Engineer: The target is the GntR-type helix-turn-helix domain of BphR from Paraburkholderia xenovorans. The site is a mostly helical surface with adjoining strands and loops, and the binder is a nanobody.

Target: RSLIEATFQRLRADIVEGRLAAGSRLAIEDLKSRYEVSGGTVREALSLLVANNLVQTQAQRGFHVTPM

Starting nanobody: QVQLVESGGGSVQAGGSLRLSCAASGVTFGDYVMGWFRQAPGKQREFVAAILVSTGFTYYADSVKGRFTITRDNAKNTMYLQMDSLKPEDTAVYYCNAVKVSSSDYTPVYWGQGTQVTVSS

Analyst: All structures and binding effects here are predictions, not measurements. Substitutions are always in the binder, and numbering runs sequentially along each chain, without an antibody scheme.

Engineer: What does T107M in CDR3 do?

Analyst: The predicted effect is positive, so this variant becomes the incumbent, the design that later substitutions build on. Threonine rests against target T57 and F63. Methionine keeps the F63 contact and a backbone hydrogen bond to T57, but trades packing on T57 for target R43 and S47. Its longer, flexible side chain probably helps by bridging strand and helix. Binder S54 also gains a hydrogen bond to target E44.

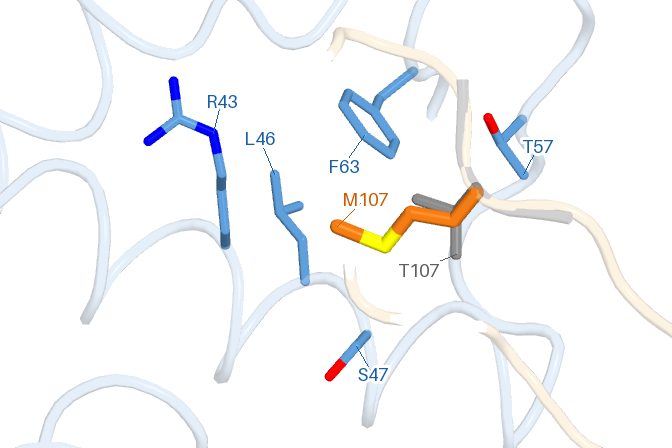
T107M near target R43, L46, S47, T57 and F63, with the old side chain gray, the new one orange and target residues blue. Each close-up shows one of several predicted models, with close polar atoms joined by dashes; the text counts only contacts that most of the models share.

Engineer: And S103R, in the same loop?

Analyst: Its predicted effect is neutral, and the incumbent stays. Both residues bond to target R43 through their backbone, which may explain why the side chain matters little.

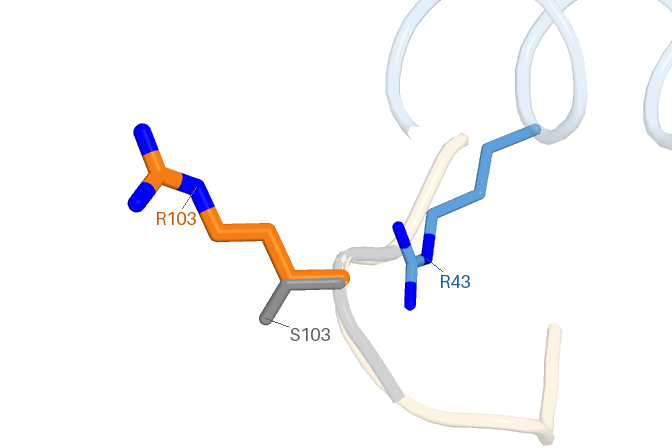
S103R beside target R43.

Engineer: What about L52T in CDR2 with Y106W in CDR3?

Analyst: That pair has a negative predicted effect. Position 52 exchanges contacts with target I4 and E44 for L48, while tryptophan keeps target Q58 and A59 but loses T57. Target E44 also loses its bond to binder S54 and sits near the like charge of binder D31. Either substitution could be responsible.

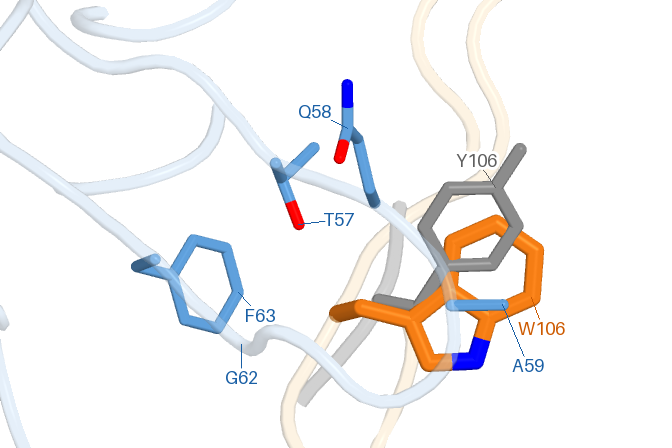
Y106W with target T57, Q58, A59, G62 and F63.

Engineer: How does M107L fare?

Analyst: The predicted effect is negative. Leucine retains target S47, F63 and the backbone bond to T57, but no longer lies against R43. Binder Y59 also stops packing against target R12. Hydrophobicity alone seems insufficient without methionine's reach.

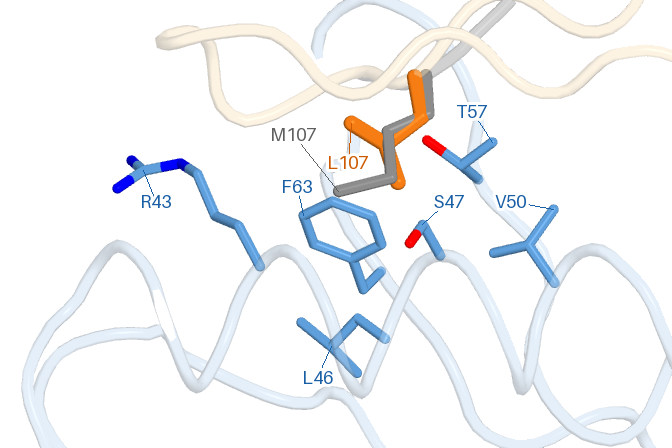
M107L among target R43, S47, T57 and F63.

Engineer: And D105F with M107V?

Analyst: The predicted effect is strongly negative. No reliable binding arrangement emerges, so the new contacts are unknown. Phenylalanine cannot form the salt bridge that binder D105 makes with target R25, and valine is much shorter than methionine. Either loss might matter.

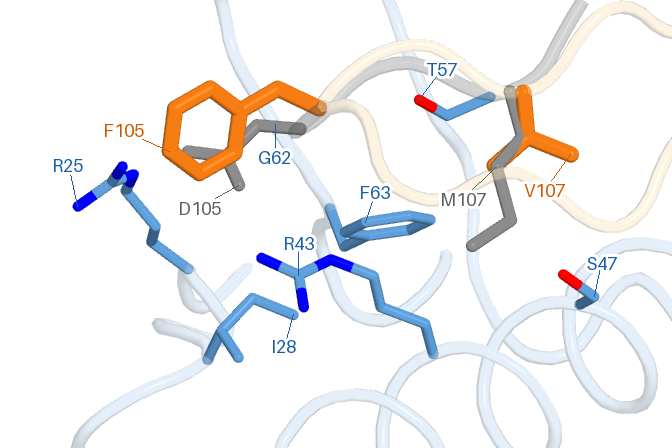
D105F and M107V with target R25, R43, S47, T57 and F63.

Engineer: What happens with S104D and M107P?

Analyst: This variant has a large negative predicted effect. Position 104 only grazes the target before and after. Proline touches target T57 and F63, but loses R43, S47 and the backbone bond to T57, plausibly because it is short and has no amide hydrogen to donate. The bond from binder S54 to target E44 goes too.

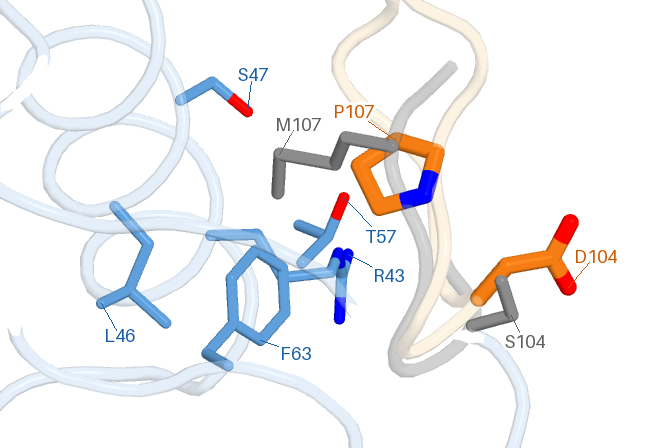
M107P and S104D near target R43, S47, T57 and F63.

Engineer: And S102P with M107Q?

Analyst: Together they are strongly negative in the prediction. Glutamine adds a hydrogen bond to target S47 but gives up packing against R43. Proline makes only glancing contacts, while binder S103 loses its backbone bond to target R43 and binder Y106 loses target T57. A constrained loop and a more polar side chain may both contribute.

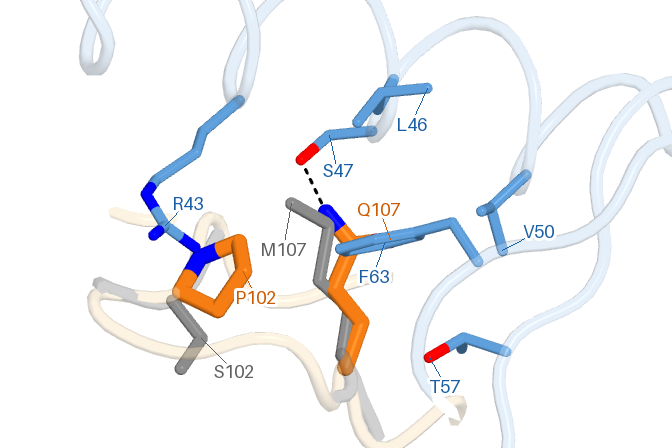
M107Q and S102P beside target R43, S47, T57 and F63.

Engineer: What about V99Y and Y106W, both in CDR3?

Analyst: The predicted effect is strongly negative, with no dependable model of the complex. Binder V99 fits against target S47, V50 and A51, where tyrosine may be too bulky, but its effect cannot be separated from tryptophan's.

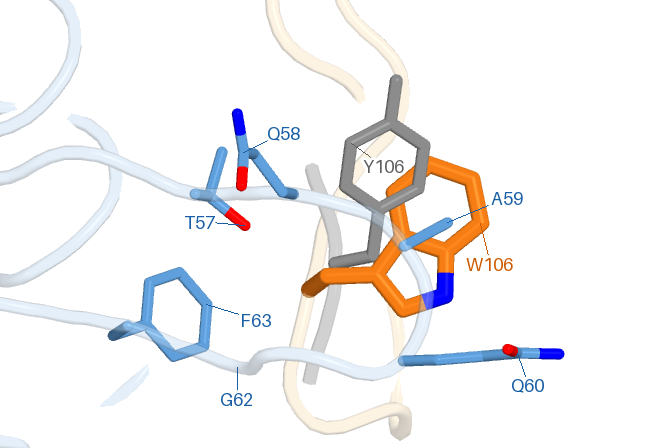
Y106W near target T57, Q58, A59 and Q60.

Engineer: In CDR2, what do S54Y and Y59E do?

Analyst: The predicted effect is neutral, so neither is kept. Position 54 loses its bond to target E44. Glutamate at 59 still touches target F8, but moves its other packing and its hydrogen bond from R12 to N52. These new contacts may offset the losses.

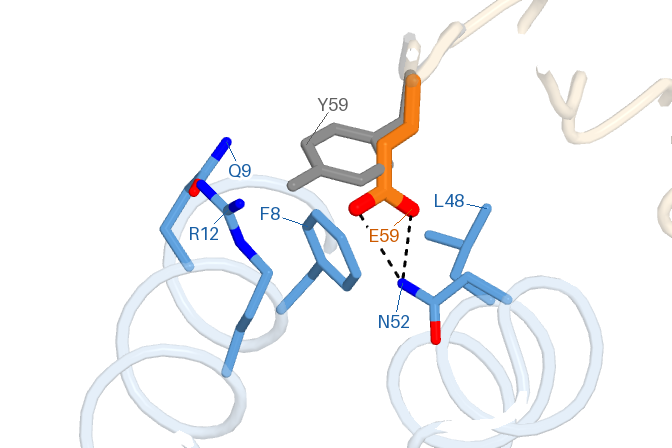
Y59E with target F8, Q9, R12, L48 and N52.

Engineer: And V33A in CDR1 with S104G in CDR3?

Analyst: A positive predicted effect makes this the incumbent. Alanine keeps target S47 and L48 while releasing A51, and glycine, like serine, only brushes target R43 and F63. Target R43 gains packing from binder V101 and a backbone bond from binder S102. Smaller residues may let CDR3 settle against the helix, though neither substitution is isolated.

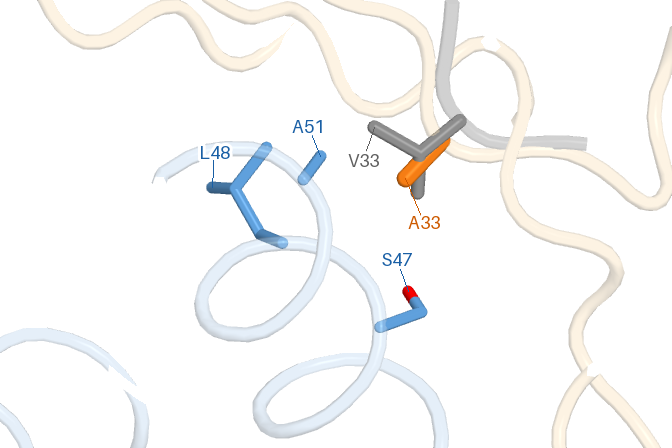
V33A beside target S47, L48 and A51.

Engineer: What does Y106L do alone?

Analyst: Its predicted effect is strongly negative. Tyrosine spans target T57, Q58 and A59, whereas leucine reaches only A59. A new backbone bond from binder G104 to target R43 does not compensate, suggesting that this stretch suits a broad, flat ring.

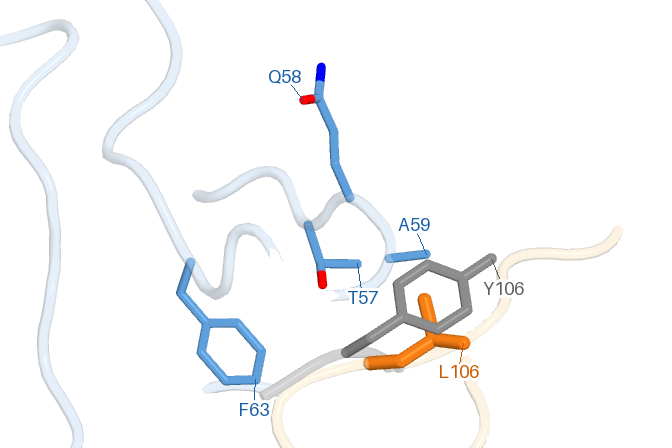
Y106L with target T57, Q58, A59 and F63.

Engineer: How about S54G with F57R, in CDR2?

Analyst: They have a large negative predicted effect. Phenylalanine lies against target E5, F8 and L48, while arginine merely skims target S2. Glycine loses the bond to target E44, binder Y59 loses target R12, and binder A33 loses target L48. A charged side chain probably suits this largely hydrophobic patch poorly, although glycine may share the blame.

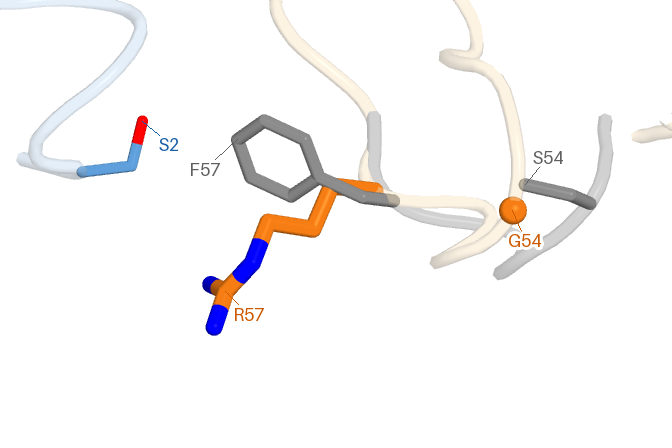
F57R and S54G near target S2, with the old binder laid onto the new pose.

Engineer: And S54T with Y106L?

Analyst: Again the predicted effect is strongly negative. Leucine holds only target A59, and threonine grazes target E44 without serine's hydrogen bond. Since Y106L alone is so costly, this says little about threonine.

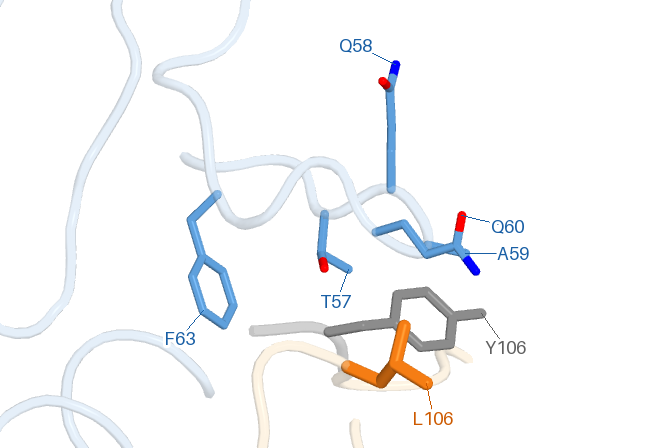
Y106L beside target T57, Q58, A59, Q60 and F63.

Engineer: What about S54A with V101T in CDR3?

Analyst: The pair is strongly negative in the prediction. Alanine has no hydroxyl to offer target E44. Threonine, similar to valine in shape but polar, keeps target E44 and S47 and loses R43. Either loss could outweigh a new contact between binder M107 and target L46.

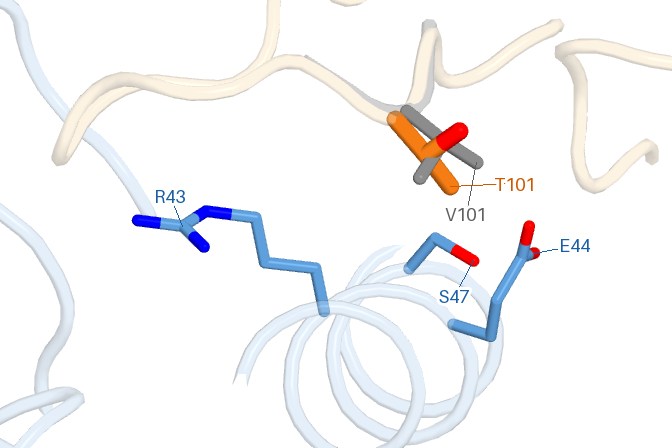
V101T with target R43, E44 and S47.

Engineer: And A33V with M107Q?

Analyst: The predicted effect is large and negative. Valine touches target S47 and L48 just as alanine does. Glutamine hydrogen bonds to target S47 and the backbone of R43, but loses methionine's packing against R43. Polar bonds seem a poor replacement here, though glutamine is never the only substitution.

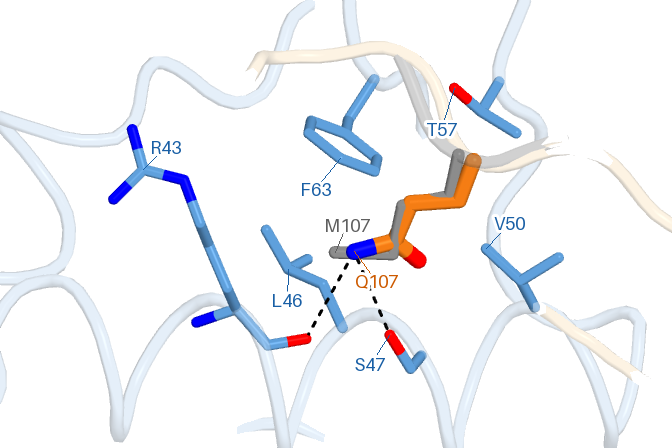
M107Q among target R43, S47, T57 and F63.

Engineer: What do V101I and S102T do?

Analyst: Their predicted effect is positive, and the variant becomes the incumbent. Isoleucine keeps target R43 and S47 but leaves E44, while threonine preserves the backbone bond to R43. Binder D105 regains its salt bridge with target R25. The bulkier side chains may steady the loop, but their own contacts do not explain the gain.

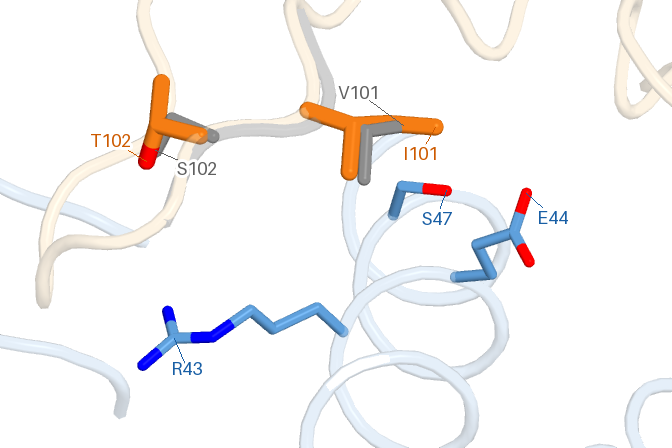
V101I and S102T near target R43, E44 and S47.

Engineer: And G30N in CDR1 with T55S in CDR2?

Analyst: The predicted effect is neutral, leaving the incumbent in place. Position 30 has no lasting contact either way, and both residues at 55 only brush target I4.

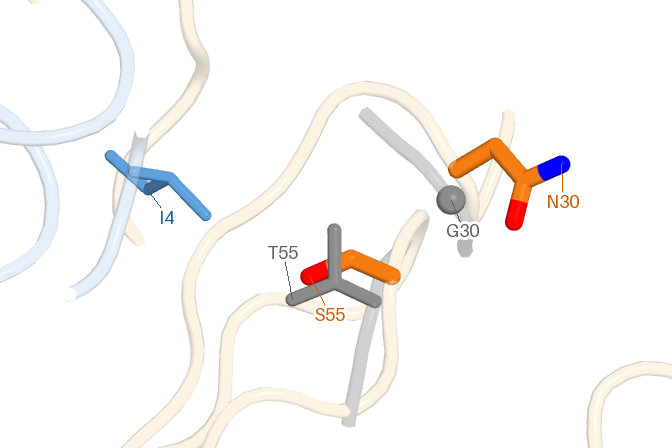
T55S and G30N with target I4.

Engineer: Which design comes out best overall?

Analyst: The one carrying V33A, V101I, S102T, S104G and T107M, whose combined predicted effect is strongly positive relative to the start.

Final nanobody: QVQLVESGGGSVQAGGSLRLSCAASGVTFGDYAMGWFRQAPGKQREFVAAILVSTGFTYYADSVKGRFTITRDNAKNTMYLQMDSLKPEDTAVYYCNAVKITSGDYMPVYWGQGTQVTVSS

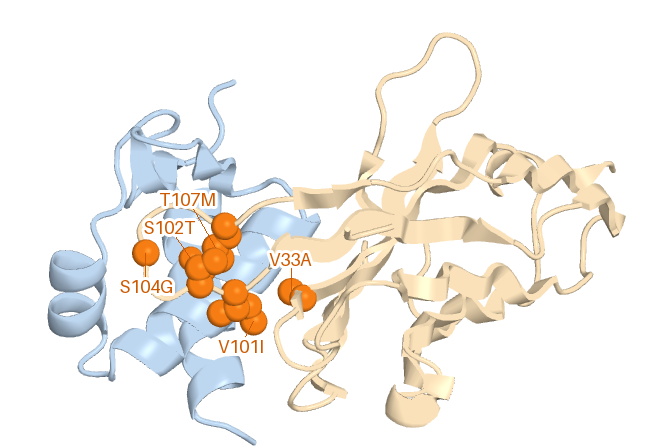
The final complex, with the target pale blue, the binder pale orange and side chains that differ from the start as orange spheres.

Engineer: So what does this target want from a binder?

Analyst: The predictions favor a CDR3 that spans helix and strand. Position 107 suits long, flexible methionine against target R43, S47 and F63, and 106 suits tyrosine across target T57, Q58 and A59. Single substitutions support both preferences.

Less directly, they favor small residues at 33 and 104, compact valine at 99, a branched hydrophobic residue at 101, and aspartate at 105 facing target R25. The binder backbone from 102 to 104 bonds to target R43. In CDR2, aromatic F57 and nonpolar L52 cover the patch around target L48, while the binder's framework F37 and F47 meet target N52. Binder S54 and Y59 add hydrogen bonds, though one joint replacement is tolerated.

The predictions argue against shorter or polar residues at 107 and leucine at 106. On paired evidence only, they also disfavor tryptophan at 106, proline at 102 or 107, aromatic bulk at 99 or 105, and arginine at 57.